# Reading an antibody interface on a bacterial four-helix bundle

The target is a bacterial four-helix bundle protein, possibly one domain of a longer chain. Its site combines helix and loop surfaces, with charged side chains next to aromatic ones.

Target sequence: MAKNYENLNIWKKSIDFASFIYRTTKNFPREEFYGLVSQIRRAVVSISSNIAEGAGRGSKKEFSRFISIASGSLNEVEGQLHIASNLDYIKKEDFEKVLELIKDRGSMLGGFQKFLKK

The binder is an antibody Fv, starting from: VH: QVQLVQSGAEVKKPGASVKVSCKASGYTFTDYIINWMRQAPGQGLEWMGWISRDIDKITYADKFQGRVTFTLDTSISTAYMELSRLRSDDTAVYYCAREDEDSKEAMAYWGQGTLVTVSS VL: DVVMTQSPLSLPVTLGQPASISCRSSQSALSPSGNNYLHWYLQKPGQSPQLLIYLGSNRASGVPDRFSGSGSGTDFTLKISRVEAEDVGVYYCMQLVGDSFTFGQGTKLEIK

Structure prediction before any mutation:
């Protein structure tokens, strides 16, 4: 049932990650507020939204499809943060930290999807 | 269509405060930044600052820091600018303007202006 | 602090003739992303300002092609190829640097 997605570690981690991205992108240059900032924030929110949507579906097969979409959104965030790093919008140590968070969450989504296929 | 409708003209005495409203329609109010400008009679445009609900950030021009406050009421899609401790040189037309995503922070949509007169 | 200088401040023009307005900034408008955050506005008599040119050279919707913008970095120019009576008003450049906007002083265009 969809209401139990709040207990999933993948969902909890996606919420914490979204909060981190919102704080990080708040300090990006003003000219990016409608550009890169808006795009990154949309992608990161999509991770948790797709986990919740998948949990509300009636089958493990459908849930797995939404987990794939969430993983794609995570990859989108990673690509956009590489752009931000190349433009010096984010400090090197903060960029390295966020890549570790992305790697951790990608592994958890993959493991959960493997669990669903069993 | 995008539309910004401001409150009517005001006459104030020195030392008072004024609060100008800017009611937005035709778009998702919280997705766009609202800028405030003023124009003294016969003078040029002066930027006062901006407010964003989505970014959760407010910036005031240095000249107005400490005297101006921007607020939003998202339930009625309305932005407010309040200027305190008014002086005669605050007499101006005050404008709100919405930025546009396509024109990259250019102010594409302007309110009709609100004349605030400060006189003894 | 950013200083924006327009020239000329007053521009009387004969109908049908070209007009040119210069805007110079003490700080480059060129962002790390490669865009020039410099815009032009026209305020016709008794009206609110209207956007003419954004990002140095792009015409806003509904703006006639007789208006063009050029320049990069610190020096920008607005040109009107053939001035019409409806072009009367005050022209402003505006720049974004950091979180702040700065307007030029304005150029008043009048018909001789």
């Amino acid at each position: 049932m969809a209401k139990n997605y709040e207990n999933l570690n993948i969902w909890k981690k996606s919420i914490d990650f979204a909060s981190f991205i919102y704080r990080t992108t708040k300090n990006f240059p003003r000219e990016e507020f409608y550009g890169l900032v808006s795009q990154i924030r949309r992608a990161v929110v999509s991770i948790s939204s797709n986990i919740a949507e998948g949990a509300g579906r009636g089958s493990k097969k459908e849930f797995s499809r939404f987990i794939s979409i969430a993983s794609g959104s995570l990859n989108e965030v990673e690509g956009q943060l590489h752009i931000a790093s190349n433009l010096d919008y984010i400090k090197k140590e903060d960029f390295e930290k966020v890549l570790e968070l992305i790697k951790d969450r990608g592994s958890m989504l993959g493991g959960f999807q493997k669990f669903l296929k069993k | 269509q995008v539309q910004l409708v401001q409150s009517g003209a005001e006459v104030k005495k020195p030392g008072a405060s004024v609060k100008v409203s800017c009611k937005a329609s035709g778009y998702t109010f919280t997705d766009y930044i609202i800028n405030w400008m003023r124009q003294a009679p016969g003078q040029g445009l002066e930027w006062m600052g901006w407010i964003s609900r989505d970014i959760d950030k407010i910036t005031y021009a240095d000249k107005f820091q400490g005297r101006v406050t921007f607020t939003l009421d998202t339930s009625i899609s309305t932005a407010y600018m309040e200027l305190s401790r008014l002086r005669s040189d605050d007499t101006a037309v005050y404008y709100c303007a919405r930025e546009d995503e396509d024109s990259k922070e250019a102010m594409a949509y302007w309110g009709q202006g609100t004349l605030v007169t400060v006189s003894s | 602090d950013v200083v924006m200088t327009q020239s000329p401040l007053s521009l009387p023009v004969t109908l049908g003739q070209p007009a040119s307005i210069s805007c110079r900034s003490s700080q480059s408008a060129l962002s790390p992303s490669g865009n020039n955050y410099l815009h032009w506005y026209l305020q016709k008599p008794g009206q609110s300002p209207q956007l003419l040119i954004y990002l140095g050279s792009n015409r806003a919707s509904g703006v006639p092609d007789r208006f063009s913008g050029s320049g990069s970095g610190t020096d920008f120019t607005l040109k009107i190829s053939r001035v019409e009576a409806e072009d009367v008003g005050v022209y402003y450049c505006m720049q974004l640097v950091g979180d702040s906007f700065t307007f030029g002083q304005g150029t008043k265009l009048e018909i001789k």

The site comprises Lys26, Arg30, Glu31, Glu32, Phe33, Val37, Ser38, Arg41 and Leu87 in helices, and Tyr34 and Tyr89 in loops. Target residues have no prefix, while binder residues carry H: or L: for the heavy or light chain. Numbering runs sequentially along each chain, without an antibody numbering scheme.

All structures and binding effects here are computed, not measured in a laboratory. Each mutant is made from the best design so far, called the parent, and compared with it.

## The surface facing Arg30 and Glu31

The first mutant is H:Asn35Thr + L:Asp99Glu. The original residues, in CDR-H1 and CDR-L3, each only graze Arg30. The predicted verdict is that binding worsens, so the parent stays.

The mutant has no reliable modelled pose, and such faint original contacts do not explain the loss. Either residue might help shape its loop, but the two effects cannot be separated.

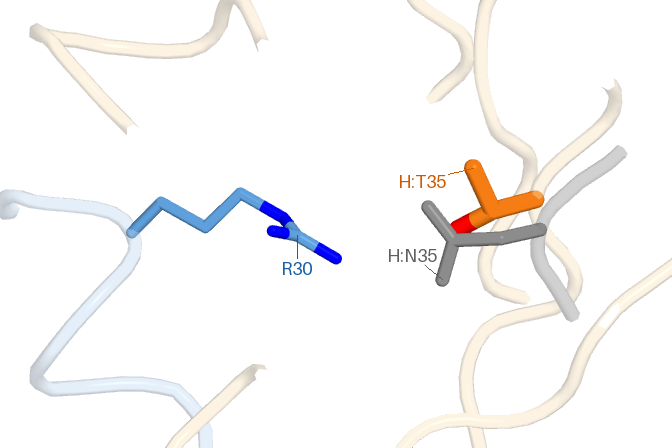
H:Asn35Thr is shown near Arg30, with the old side chain gray, the new one orange and the target residue blue. Here and below, any dashes link polar atoms that lie close in one sampled model; the description keeps to bonds found in a majority of the models.

H:Trp50Tyr changes a CDR-H2 residue that lies against Arg30 and Phe33. It likely makes the Fv a looser binder than the parent, and it is dropped.

Where the tyrosine would sit is uncertain. Tryptophan offers a broad face to both arginine and phenylalanine, and a smaller aromatic ring may cover them less well.

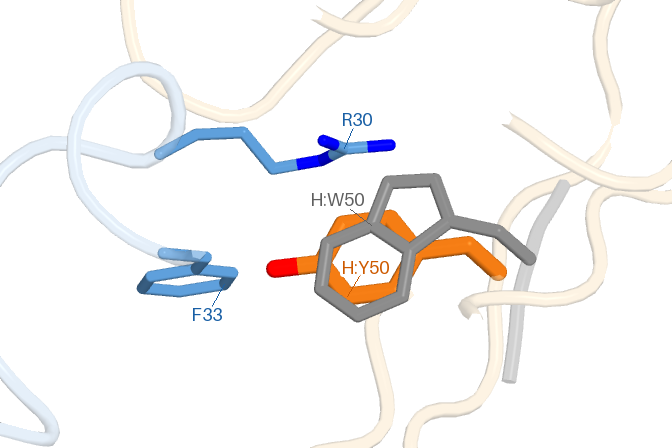
H:Trp50Tyr is shown with target Arg30 and Phe33.

Next comes H:Glu99Arg + L:Tyr37Pro. In CDR-H3, H:Glu99 forms a salt bridge with Arg30 and both hydrogen-bonds to and rests against Tyr34. In CDR-L1, L:Tyr37 leans on Glu31. For this pair, predicted binding is much lower, and the parent stands.

No trustworthy pose emerges. Arginine plausibly replaces attraction to Arg30 with repulsion, while proline could distort the light-chain loop.

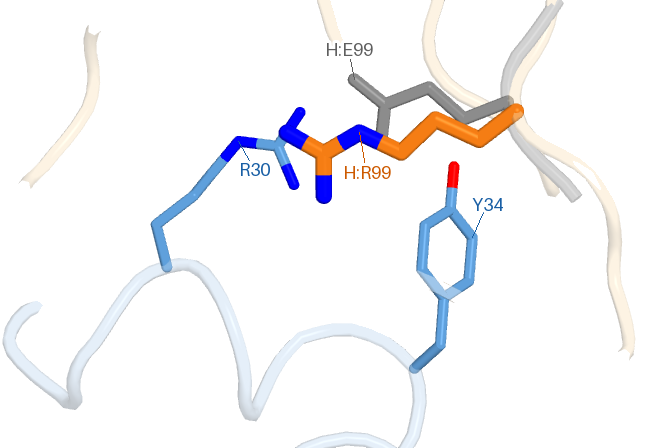
H:Glu99Arg is overlaid on the parent's pose beside target Arg30 and Tyr34.

H:Asp31Lys + L:Tyr37Asn reverses a CDR-H1 charge at the fringe of Tyr34 and replaces the ring that leans on Glu31. The pair is predicted to strengthen binding, and this mutant becomes the parent.

H:Lys31 remains marginal to Tyr34, and L:Asn37 only brushes Glu31. Elsewhere, H:Glu105 loses its salt bridge to Arg30 and its packing against Glu31. These contacts do not explain the gain, and neither mutation can be credited alone.

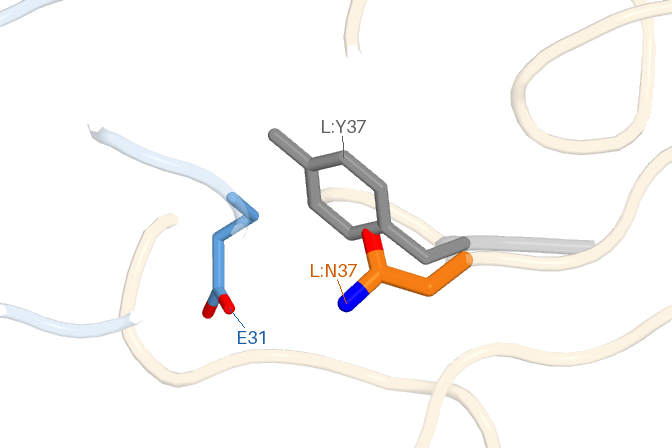
L:Tyr37Asn is shown with target Glu31.

## The heavy and light chains around Arg30

H:Trp50Asp + L:Leu96Glu puts acids in place of the tryptophan against Arg30 and Phe33 and the CDR-L3 leucine against Arg30 and Glu31. The expectation is that this greatly weakens binding, so neither mutation is kept.

The complex cannot be modelled with confidence. Although acids near an arginine look attractive, these remove nonpolar surface, are costly to strip of water, and may repel Glu31.

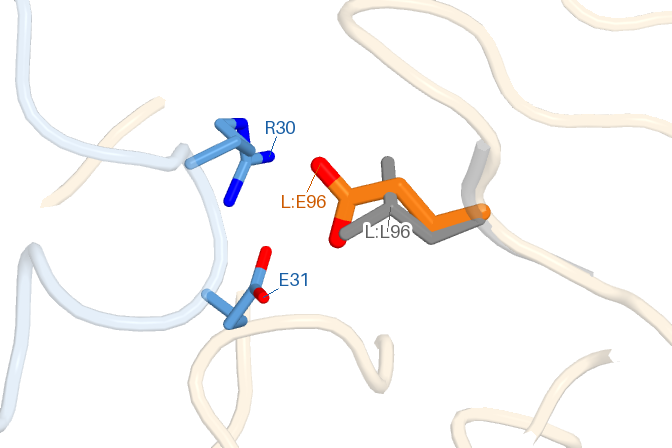
L:Leu96Glu is overlaid on the parent's pose beside target Arg30 and Glu31.

L:Leu96Asp + L:Phe101Asp changes the same leucine along with a CDR-L3 phenylalanine that presses against Arg30. The computed outcome for engagement of the target is a loss, and the parent is retained.

L:Asp101 does form a salt bridge with Arg30, while L:Asp96 hardly reaches it. H:Asn35 gains a hydrogen bond to Arg30, and H:Glu105 packs against Arg30 and hydrogen-bonds to the Glu31 backbone, but H:Ile33 loses its packing with Tyr34. The new polar contacts apparently fail to repay the lost hydrophobic ones, so an added salt bridge need not mean a better design.

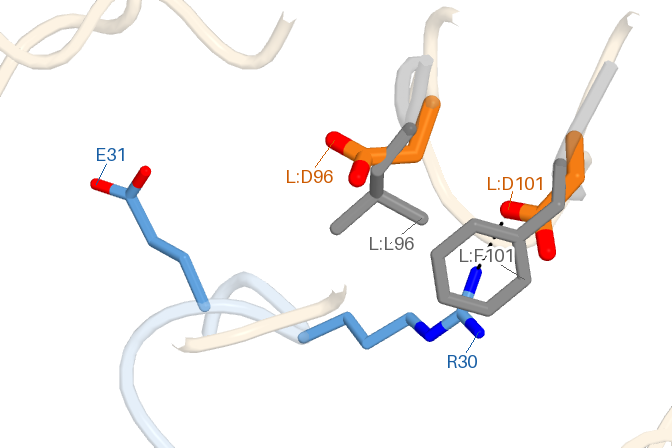
L:Leu96Asp + L:Phe101Asp is shown with target Arg30 and Glu31.

H:Ile33Val shortens a CDR-H1 residue that, in this parent, contacts Arg30, Phe33 and Tyr34 and makes a backbone hydrogen bond with Tyr34. The predicted verdict is improved binding, and this mutant becomes the parent.

Valine keeps the hydrogen bond and the packing with Arg30 and Phe33, but no longer packs against Tyr34. As the only mutation, it earns the credit. Perhaps the smaller branched side chain relieves crowding beside Tyr34.

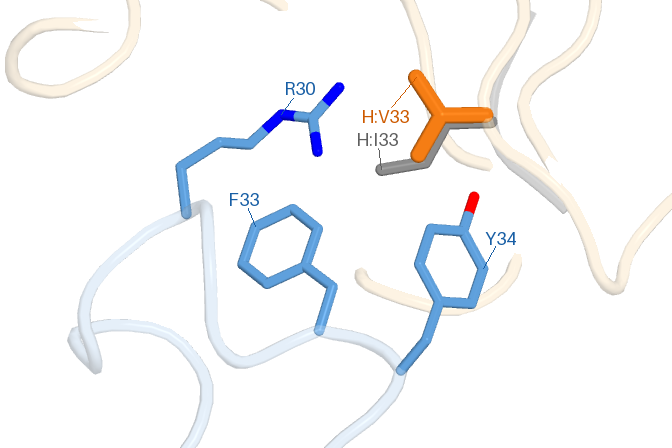
H:Ile33Val is shown with target Arg30, Phe33 and Tyr34.

L:Leu96Arg + L:Gly98Trp alters CDR-L3 at the leucine against Arg30 and Glu31 and at a glycine that skims Arg30. It likely makes a far looser binder than the parent and is set aside.

There is no dependable pose to inspect. The new arginine could pair with Glu31 but would also approach the positive Arg30, and tryptophan may not fit where glycine sits.

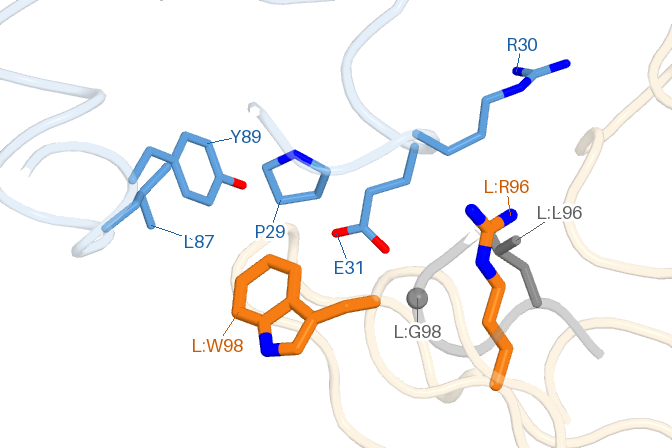
L:Leu96Arg + L:Gly98Trp is shown with target Pro29, Arg30, Glu31, Leu87 and Tyr89.

H:Glu99Ser + L:Leu96Lys replaces the glutamate that links Arg30 and Tyr34, together with the leucine beside Arg30 and Glu31. For this mutant, predicted binding is much lower, so the parent carries on.

Its contacts are uncertain, but it removes a negative charge near Arg30 and adds a positive one. Every mutant with a charge of either sign in place of L:Leu96 fares worse. That suggests a need for nonpolar packing there, although each also carries a second mutation.

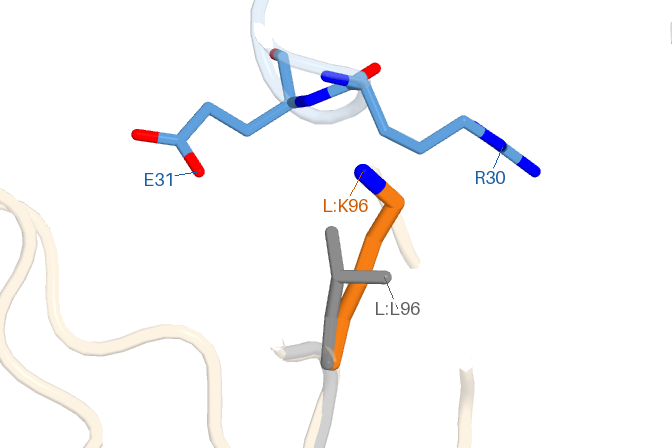
L:Leu96Lys is overlaid on the parent's pose beside target Arg30 and Glu31.

## The heavy-chain loops at Lys26, Phe33 and Tyr34

In H:Asp56Thr + L:Asp99Ile, both aspartates become neutral residues. H:Asp56, in CDR-H2, has a salt bridge and a backbone hydrogen bond with Lys26, whereas L:Asp99 only grazes Arg30. The pair is predicted to weaken binding sharply and is discarded.

No pose is well supported. Threonine cannot sustain the salt bridge, which is a plausible cause, though the light-chain mutation may contribute.

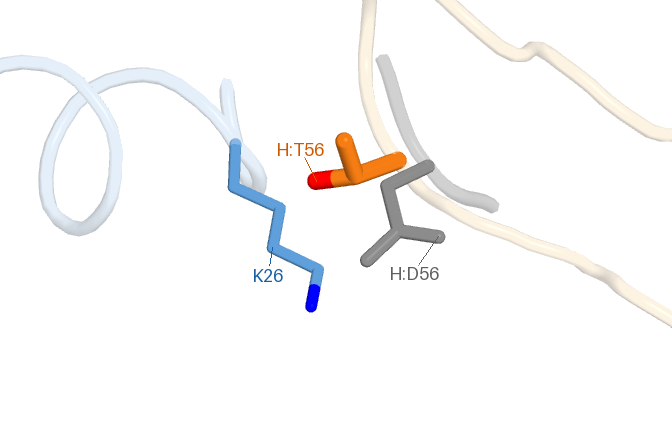
H:Asp56Thr is shown with target Lys26.

H:Asp56Trp + H:Lys104Phe places aromatic rings at that same partner of Lys26 and at a CDR-H3 position in slight contact with Tyr34. The expectation is much weaker binding, and the parent remains.

The new contacts again cannot be assigned. Both mutants lacking H:Asp56 fare badly, which fits a useful charge pair with Lys26 without isolating its effect.

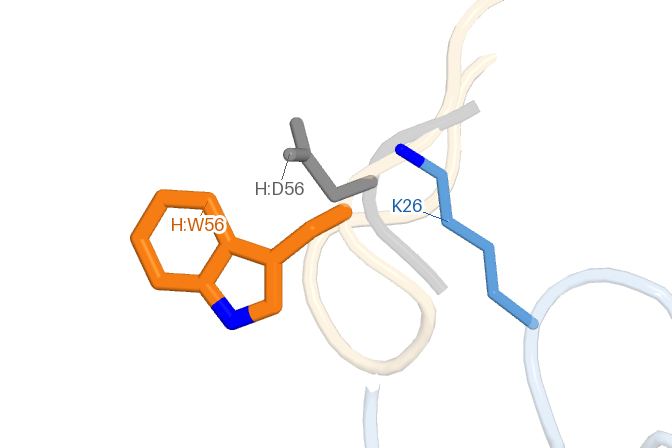
H:Asp56Trp is shown with target Lys26.

H:Trp50Glu, on its own, exchanges the ring against Arg30 and Phe33 for an acid. The computed outcome for binding is a large loss, so tryptophan stays.

This mutant also lacks a credible pose. Taken with the tyrosine and aspartate mutants, it suggests that the position depends on a broad aromatic surface, for which a charge opposite to Arg30 is no substitute.

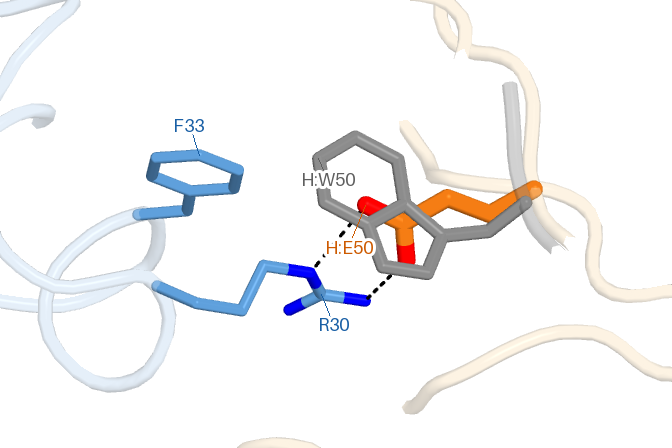
H:Trp50Glu is shown with target Arg30 and Phe33.

H:Ile55Phe + L:Ser31Gly changes a CDR-H2 isoleucine resting on Phe33 and a CDR-L1 serine resting on Glu31. The predicted verdict is improved binding, and this mutant becomes the parent.

H:Phe55 keeps the contact with Phe33 and extends to Tyr34 and Val37. L:Gly31 scarcely meets Glu31, but its neighbour L:Pro32 regains a contact with Tyr89 seen in the starting design. Wider coverage of the hydrophobic patch may help, as may a resettled light-chain loop, and their shares are unknown.

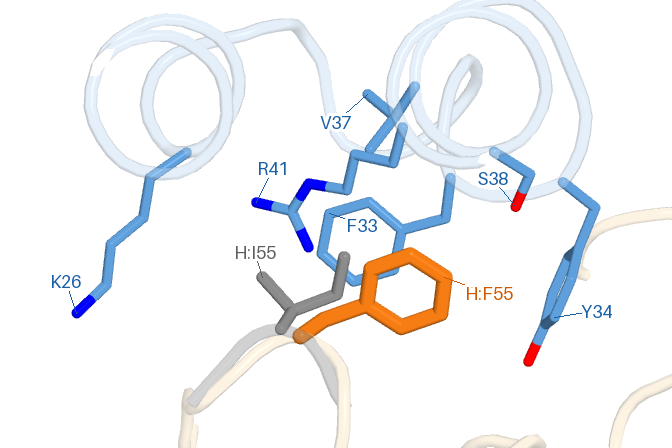
H:Ile55Phe is shown with target Lys26, Phe33, Tyr34, Val37, Ser38 and Arg41.

H:Tyr32Ala removes a CDR-H1 ring that lies against Tyr34. It likely makes a far looser binder than the parent and is not carried forward.

Alanine hardly reaches Tyr34. H:Val33 also loses its packing with Arg30 and Phe33, and H:Phe55 trades contact with Tyr34 for Arg41. The tyrosine therefore seems both to contact the target and to hold other binder residues in position.

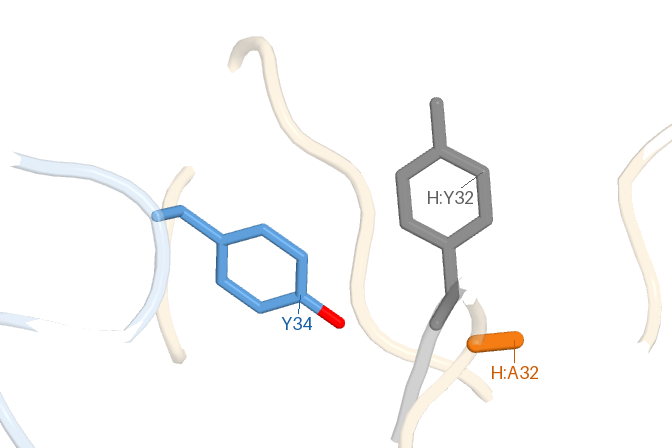
H:Tyr32Ala is shown with target Tyr34.

## The whole interface

The best design carries H:Asp31Lys + H:Ile33Val + H:Ile55Phe + L:Ser31Gly + L:Tyr37Asn. It is predicted to bind far better than the start, and its interface is modelled with confidence.

Final sequence: VH: QVQLVQSGAEVKKPGASVKVSCKASGYTFTKYVINWMRQAPGQGLEWMGWISRDFDKITYADKFQGRVTFTLDTSISTAYMELSRLRSDDTAVYYCAREDEDSKEAMAYWGQGTLVTVSS VL: DVVMTQSPLSLPVTLGQPASISCRSSQSALGPSGNNNLHWYLQKPGQSPQLLIYLGSNRASGVPDRFSGSGSGTDFTLKISRVEAEDVGVYYCMQLVGDSFTFGQGTKLEIK

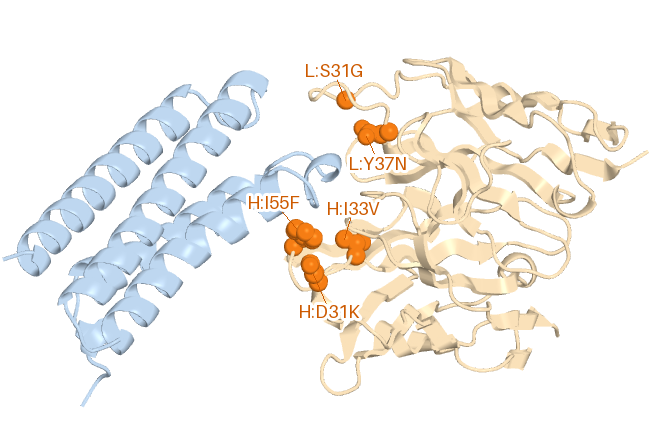
The final complex shows the target in pale blue and the binder in pale orange, with side chains that differ from the start as orange spheres.

The predictions favor surrounding Arg30 with hydrophobic side chains, namely H:Trp50, a compact H:Val33, L:Leu96 and L:Phe101, while H:Glu99 supplies a salt bridge and hydrogen-bonds to Tyr34. They favor aromatic rings on the neighbouring patch, with H:Tyr32 against Tyr34 and H:Phe55 across Phe33, Tyr34 and Val37.

Around this core, the favored design pairs the acidic H:Asp56 with Lys26 and keeps a backbone hydrogen bond between H:Asp54 and Arg41. L:Pro32 meets Glu31 and Tyr89, and the small polar L:Asn37 hydrogen-bonds to Glu31 in the final model.

The predictions argue against shrinking H:Trp50 or H:Tyr32, where single mutations give the clearest evidence. On the less direct evidence of paired mutations, they also disfavor removing the acids H:Glu99 and H:Asp56 or putting charges in place of the hydrophobic CDR-L3 residues around Arg30.